Client: Here are the two sequences.

The target, a DUF721 domain-containing protein from a Saprospiraceae bacterium: MKKNNEQKLNEILAEFKNQKQLKSNLIKKDIMQAWENIFGDFIKSYTLELRYIDNTVIVKLNSSSLKKELMMNRQKILDQLRQRLPELKIHDIEIR

The starting nanobody: EVQLVESGGGLVQAGGSLRLSCVASGIDISNDILAWYRQPPGNERDWVATIIGSGGFYADSVKGRFTVSRDNAKNTLYLQMNSLEPEDTATYYCWDSDYDIWGQGTLVTVSS

Computed backbone of the complex, before any changes:
């Protein structure tokens, strides 16, 4: 059975979206692994969300005291992420 | 010749206290991310506490009983352990994240 042109286009767009989502998930997994390697496993329970947008790592934490300390050490943390993930070309980190 | 050397372990009764020390040589630890881990007999290594800047962060099992601190003048990381319980029995290790190095460990045994 031949599919009409609209059905073929919809399938192509769905496949493209799926591949883009998979790449984004793999990048987030790599950043989360580097994050854990910097701090140790304990950081998992403090990290509510991690995103990567416009070459910026965005981390949401559940502790204001941890957020304060990471903000004060922001450049060191950024350097450590860049060292572990040079292919991503990380420009900045936002700690929320 | 970069190394971390733990000390202060020993045998203590439940309810007692110990202070562990981790002395660094060959590096300056004053700005490093530092942690204590422990390995109970026959088990995997567990996170205990981490110091970042002036802030201490703790596993739920030790929160309120253990305090991590550092003395930059002595290039030393400390773990003050109060109200010790038999499940705290383990070999305790210090770790420096910046250099990714571990100490040799110091054994803590808590008897009931």
């Amino acid at each position: 059975m031949k599919k009409n042109n609209e059905q073929k286009l919809n399938e192509i767009l769905a496949e493209f979206k799926n591949q883009k989502q998979l790449k984004s998930n793999l990048i987030k997994k790599d950043i989360m692994q580097a994050w854990e390697n910097i701090f140790g496993d304990f950081i998992k329970s403090y990290t509510l969300e991690l995103r990567y947008i416009d070459n910026t790592v965005i981390v949401k934490l559940n502790s204001s005291s941890l957020k304060k300390e990471l903000m004060m050490n922001r450049q060191k943390i950024l350097d450590q992420l860049r060292q572990r993930l040079p292919e991503l070309k990380i420009h900045d980190i936002e700690i929320r | 010749e970069v190394q971390l050397v733990e000390s202060g372990g020993g045998l203590v009764q439940a309810g007692g206290s110990l202070r562990l020390s981790c002395v660094a040589s060959g590096i300056d630890i004053s700005n490093d991310i530092l942690a204590w881990y422990r390995q109970p007999p026959g088990n995997e290594r567990d996170w205990v506490a981490t110091i970042i800047g002036s802030g201490g962060f703790y596993a739920d099992s030790v929160k309120g009983r253990f305090t991590v601190s550092r003395d930059n003048a002595k290039n030393t990381l400390y773990l003050q352990m109060n109200s010790l319980e038999p499940e705290d029995t383990a070999t305790y290790y210090c770790w420096d994240s910046d250099y990714d190095i571990w100490g040799q460990g110091t054994l803590v045994t808590v008897s009931s």

What does the site look like?

Consultant: Every structure and binding verdict here is computed from a modelled interface, not measured. Numbering runs sequentially along each chain, with no antibody scheme.

The target's site is mostly helical, with hydrophobic I38, F39, F42, Y46, L66 and L70 alongside charged E69 and K76. In the nanobody's CDR1, N31 and D32 engage target K76, and I33 meets F39. In CDR2, I52 and F57 cover hydrophobic surface, while S54 and G55 hydrogen-bond to target E69. In CDR3, W95 rests on target F39 and G40, S97 bonds to the I38 backbone, and D98 pairs with K76. This design is our first incumbent, meaning the best so far.

Client: Evaluate F57->Y + D98->Y against it.

Consultant: It probably underperforms the incumbent. Binder F57 lies against target F42, Y46, S65, L66 and E69, and D98 forms a salt bridge with K76. The tyrosines add a hydroxyl to the first and remove the charge from the second. No reliable pose emerges, so I cannot apportion blame.

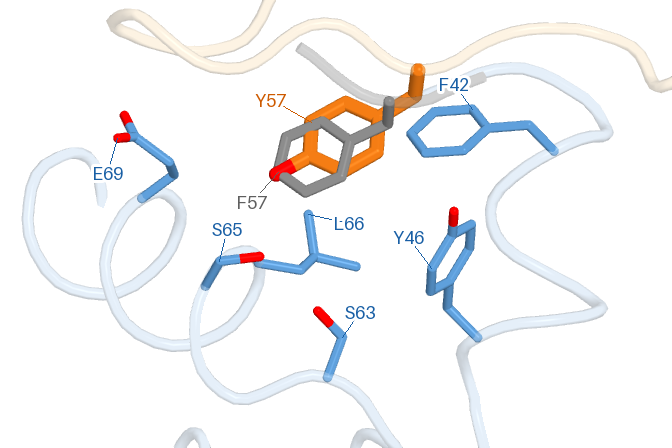
F57->Y near target F42, Y46, L66 and E69, with the old side chain gray, the new one orange and target residues blue. In every panel, a dashed line is a polar contact in that particular model; the text goes by what most predictions agree on, which may be fewer bonds.

Client: Following I33->T, how does the binder compare?

Consultant: It is predicted to bind better, and becomes the incumbent. The isoleucine in CDR1 sits against target F39, which the smaller, more polar threonine only grazes. Binder D32 also loses its salt bridge to target K76. These losses do not explain the gain.

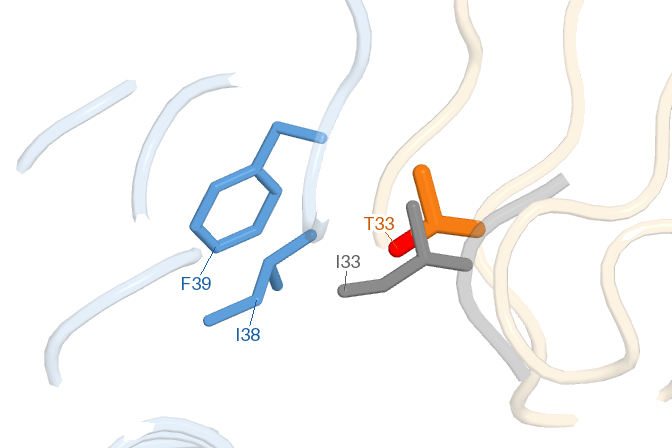
I33->T beside target I38 and F39.

Client: Does F57->Y alone sacrifice binding strength?

Consultant: Yes, predicted strength falls. Tyrosine stays on target F42, Y46 and L66 and hydrogen-bonds to the L66 backbone, but leaves S65. Binder I52 picks up target F42, while G55 loses its backbone bond to E69. I infer that accommodating the hydroxyl costs more than its bond repays.

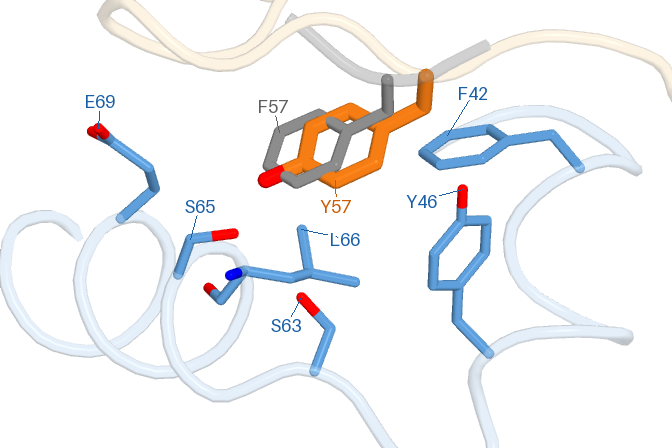
F57->Y among target F42, Y46, S65 and L66.

Client: Evaluate S54->T + F57->Y.

Consultant: It probably trails the incumbent. Threonine retains a hydroxyl and, like serine, hydrogen-bonds to target E69. Y57 again gives up target S65, and binder G55 again loses E69. The tyrosine alone behaves similarly, so this says little against threonine.

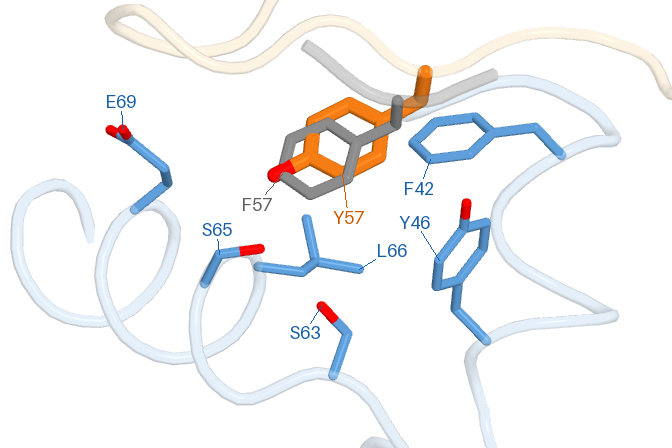
F57->Y with target F42, Y46, S65, L66 and E69.

Client: How does the binder compare after F57->R + S97->T?

Consultant: It is predicted to bind far worse. Arginine puts a flexible, charged chain where the ring covers target F42, Y46 and L66. Threonine adds a branch where serine bonds to the target's I38 backbone. Either could hurt, and there is no dependable pose to consult.

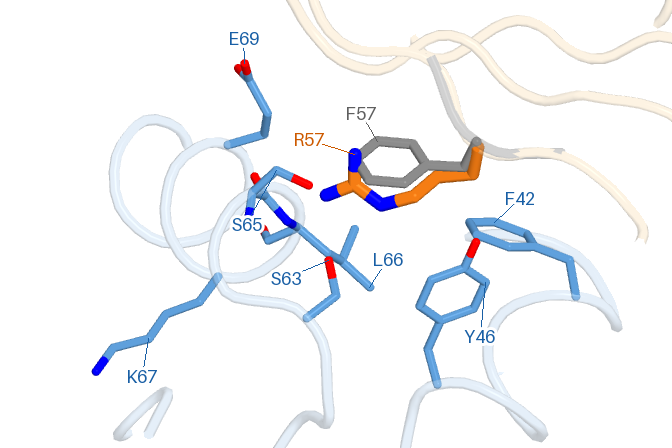
F57->R laid onto the earlier design's pose, near target F42, Y46 and L66.

Client: Does I52->F + G55->A sacrifice strength?

Consultant: No, predicted strength improves, and both changes join the incumbent. In CDR2, I52 touches target F39, E69 and L70. Phenylalanine keeps these and extends to L66, N73 and I77. Alanine trades the glycine's backbone bond to target E69 for packing against it. Fuller coverage of hydrophobic surface is a plausible reason, though neither change is isolated.

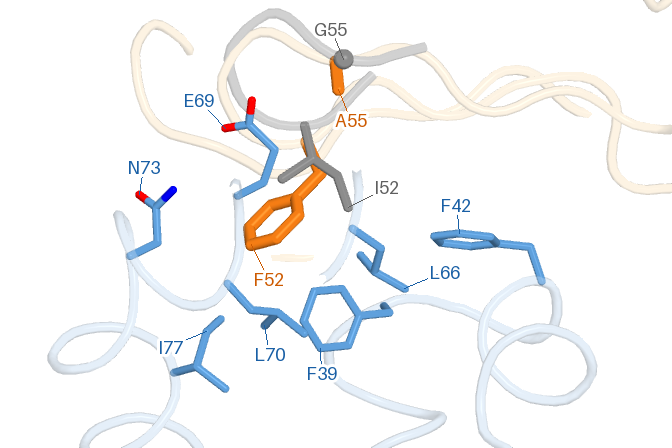
I52->F + G55->A with target F39, L66, E69, L70, N73 and I77.

Client: Evaluate S30->G + S97->A.

Consultant: It probably outperforms the incumbent, so both carry forward. Position 30 in CDR1 has no lasting target contact as either residue. In CDR3, alanine gives up the serine's hydrogen bond and merely brushes target I38. That bond appears dispensable, but the contacts reveal neither why the design gains nor which change matters.

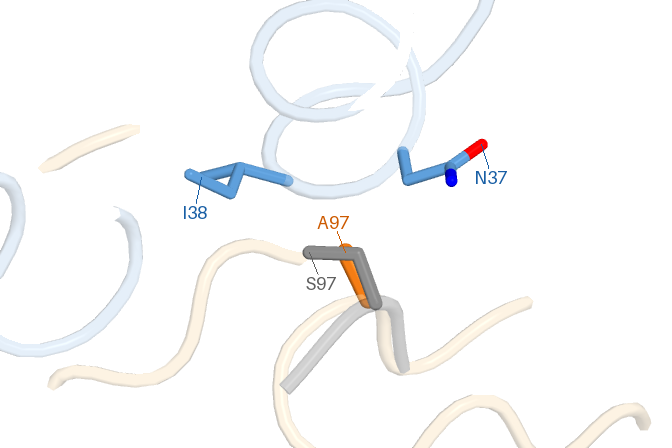
S97->A beside target N37 and I38.

Client: Following W95->I, how does it compare?

Consultant: Predicted binding is far worse, and the model cannot place the binder with confidence. The tryptophan in CDR3 lies across target F39 and G40. Glycine has no side chain, so a flat ring can approach closely, and a short, branched isoleucine probably cannot cover that surface.

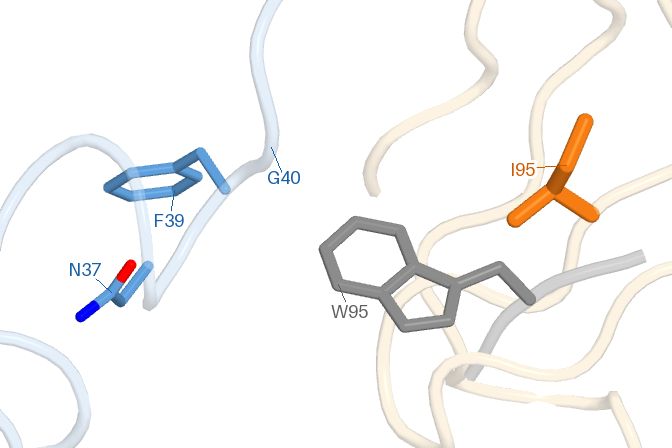
W95->I near target N37, F39 and G40.

Client: Does A97->N sacrifice strength?

Consultant: Yes, a large loss is predicted. Where alanine skims target I38, asparagine hydrogen-bonds to the backbones of N37 and I38, but the pose shifts. Binder W47 gains target Y46, while F52 loses L66 and E69, and S54 loses its backbone bond to E69. The new bonds seem to come at the expense of CDR2's fit.

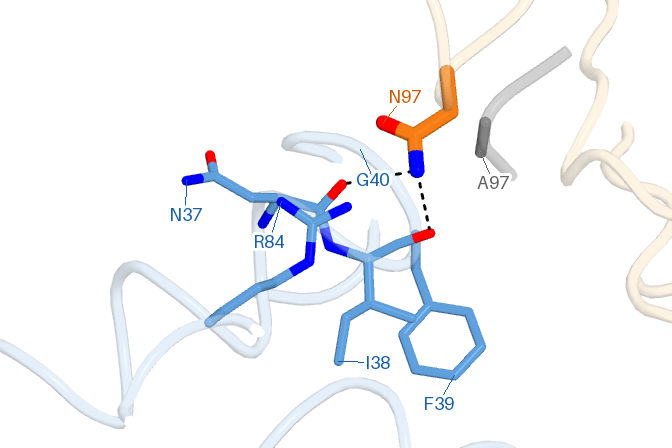
A97->N with target N37, I38, F39 and G40.

Client: Evaluate D32->I.

Consultant: It probably falls far below the incumbent. Both residues have only marginal contact with target K76, and elsewhere binder F52 loses target L66. That hardly explains so large a drop. A branched, hydrophobic side chain may suit this part of CDR1 poorly.

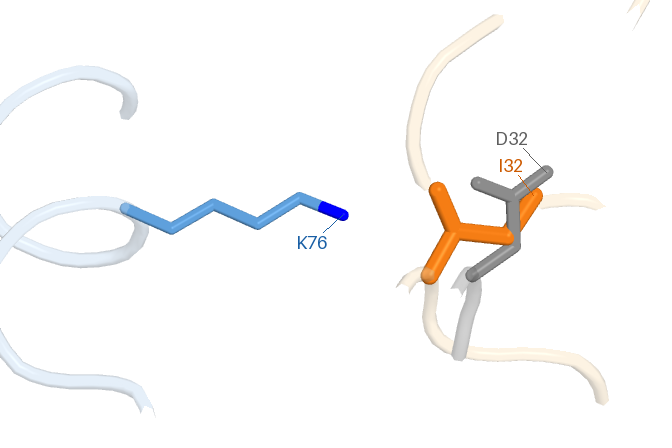
D32->I near target K76.

Client: Where does F52->I + F57->Y leave the binder?

Consultant: It is expected to bind far worse. Isoleucine keeps target F39 and L70 and adds F42, but surrenders L66, E69, N73 and I77. Y57 hydrogen-bonds to target S65 and the L66 backbone, while binder S54 loses its bonds to E69. Lost packing probably contributes, although the tyrosine is already unfavorable alone.

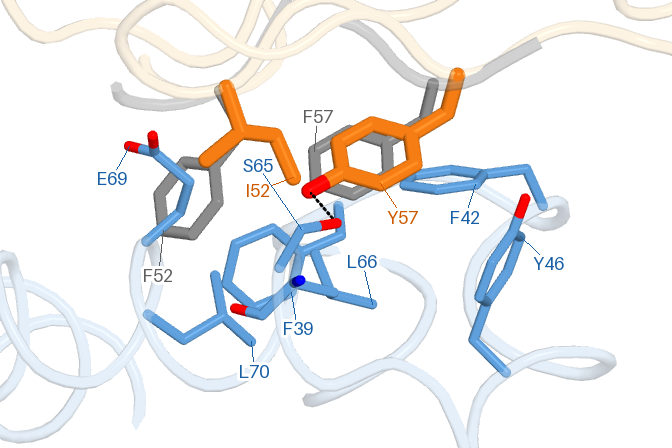
F52->I + F57->Y among target F39, F42, S65, L66, E69 and L70.

Client: Does D98->S sacrifice strength?

Consultant: Yes, predicted strength drops sharply. The aspartate in CDR3 forms a salt bridge with target K76, whereas the short, neutral serine holds no steady contact. As this is the only change, the charge pair looks important.

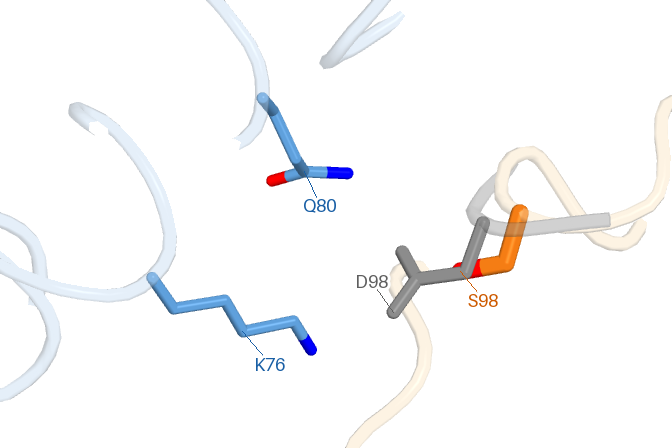
D98->S near target K76 and Q80.

Client: Evaluate D32->N.

Consultant: It probably matches the incumbent, which stays in place. Asparagine, like aspartate, just skirts target K76. It keeps the shape and polarity without the charge, so, given the isoleucine result, those may be what binder position 32 needs.

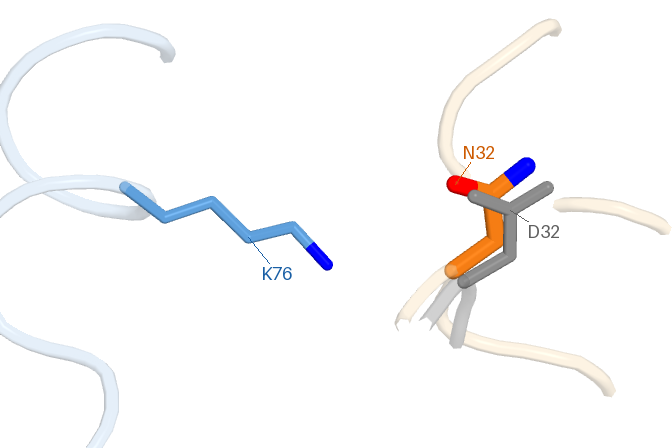
D32->N near target K76.

Client: Following F57->L, how does it compare?

Consultant: It is predicted to bind far worse. Leucine keeps target L66 but abandons F42, Y46 and S65 for E69 and L70. Binder F52 loses target L66 and E69, although W47 gains Y46. Hydrophobicity alone seems insufficient: the ring probably matters for reaching the target's aromatic residues.

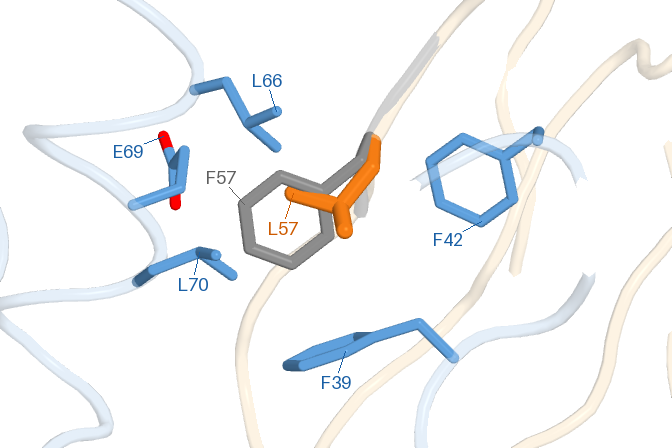
F57->L with the old binder laid onto the new pose, among target F39, F42, L66, E69 and L70.

Client: Does F57->W sacrifice strength?

Consultant: Yes, the prediction is weaker, though less severely than with leucine. Tryptophan holds target F42, Y46 and L66, and exchanges S65 for E69. Binder T33 gains target F39, but F52 loses L66. The larger ring may preserve aromatic packing while crowding its neighbor.

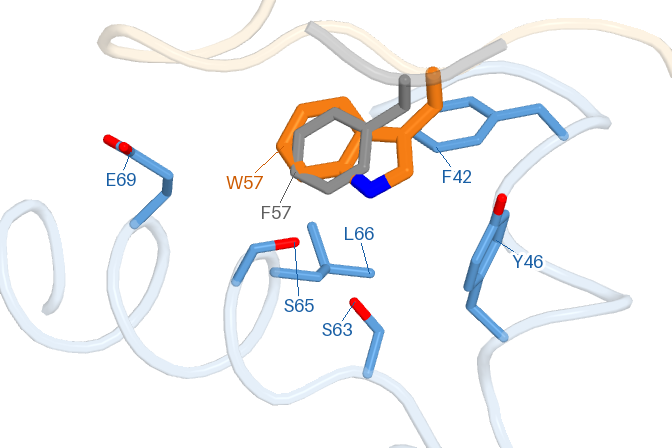
F57->W among target F42, Y46, S65, L66 and E69.

Client: Evaluate F52->L + S54->R.

Consultant: It probably underperforms the incumbent. Leucine retains target F39, E69 and L70 but no longer reaches L66, N73 or I77. Arginine might seem a natural partner for target E69, yet it only grazes E69 and M72, and the serine's hydrogen bonds disappear. Either loss could account for the result.

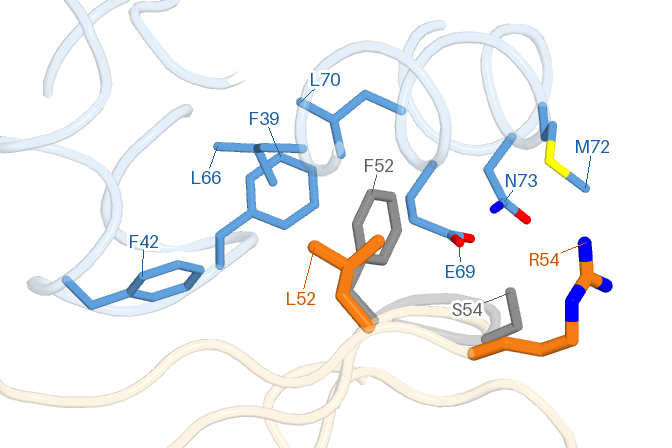
F52->L + S54->R with target F39, L66, E69, L70, M72 and N73.

Client: How does the binder fare with S54->K + W95->S?

Consultant: Predicted binding is far worse. Lysine keeps the backbone bond to target E69 but loses the side-chain bond, and forms no salt bridge. Serine at 95 leaves target F39 and G40 behind. That fits the earlier cost of replacing tryptophan, though lysine may contribute.

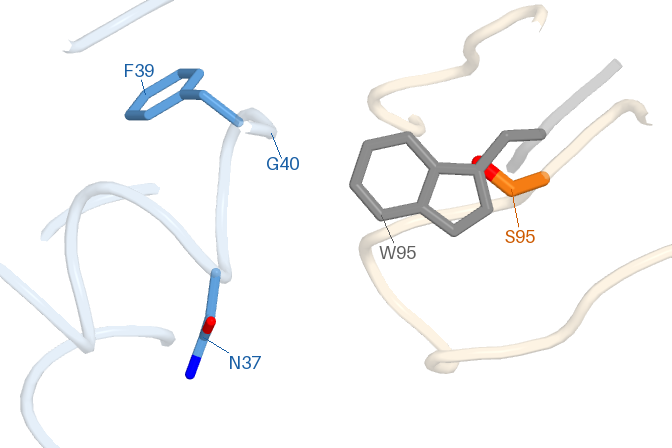
W95->S near target N37, F39 and G40.

Client: Does N31->G + G53->F sacrifice strength?

Consultant: Yes, the predicted loss is large. Binder N31 has a backbone hydrogen bond with target K76, and G53 sits lightly against E69 and N73. Glycine could loosen CDR1, and a ring at 53 could lack room. With no trustworthy pose, both remain guesses.

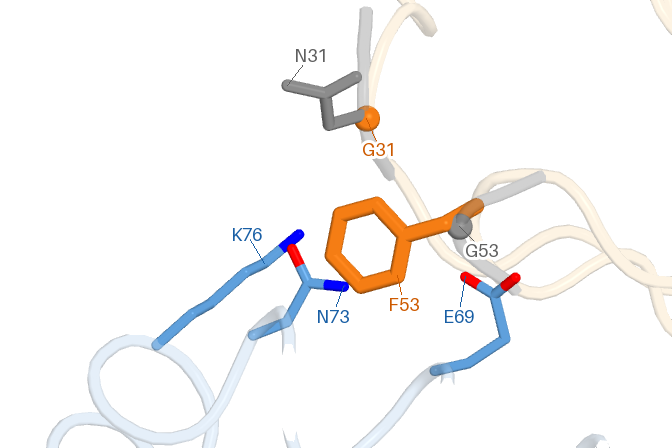
N31->G + G53->F near target E69, N73 and K76.

Client: Which design comes out best overall?

Consultant: The one carrying S30->G + I33->T + I52->F + G55->A + S97->A. It has a confidently modelled interface and is predicted to bind far better than the start.

Its sequence is: EVQLVESGGGLVQAGGSLRLSCVASGIDIGNDTLAWYRQPPGNERDWVATIFGSAGFYADSVKGRFTVSRDNAKNTLYLQMNSLEPEDTATYYCWDADYDIWGQGTLVTVSS

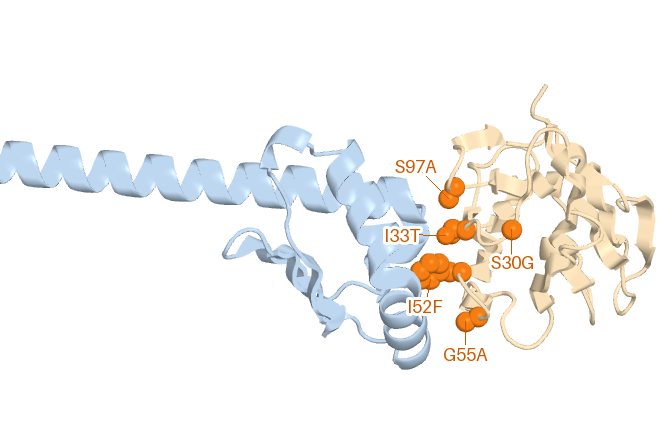
The whole final complex, with the target pale blue, the binder pale orange and side chains that differ from the start as orange spheres.

Client: So what does this target want from a binder?

Consultant: The predictions favor aromatic rings over its hydrophobic surface. Binder F52 spans target F39, L66, L70 and I77, though its evidence comes from paired changes. F57 covers target F42, Y46 and L66, and outperforms tyrosine, tryptophan and leucine. W95 lies over target F39 and G40. Binder W47 and T50 add packing on target F42, and framework Y37 hydrogen-bonds to D41, though none of these is varied.

Among polar contacts, the predictions favor an acidic binder residue at 98 for target K76, which N31 also engages. They suggest a small hydroxyl at 54 for target E69, with alanine at 55 alongside. Binder position 32 accepts aspartate or asparagine, threonine is preferred to isoleucine at 33, and 97 is best kept small.

They disfavor shrinking the rings, removing the charge at 98 and placing isoleucine at 32. Designs with long basic residues at 54 also lose, though always alongside another change. Extra hydrogen bonds at 57 or 97 bring no predicted advantage when the surrounding contacts suffer.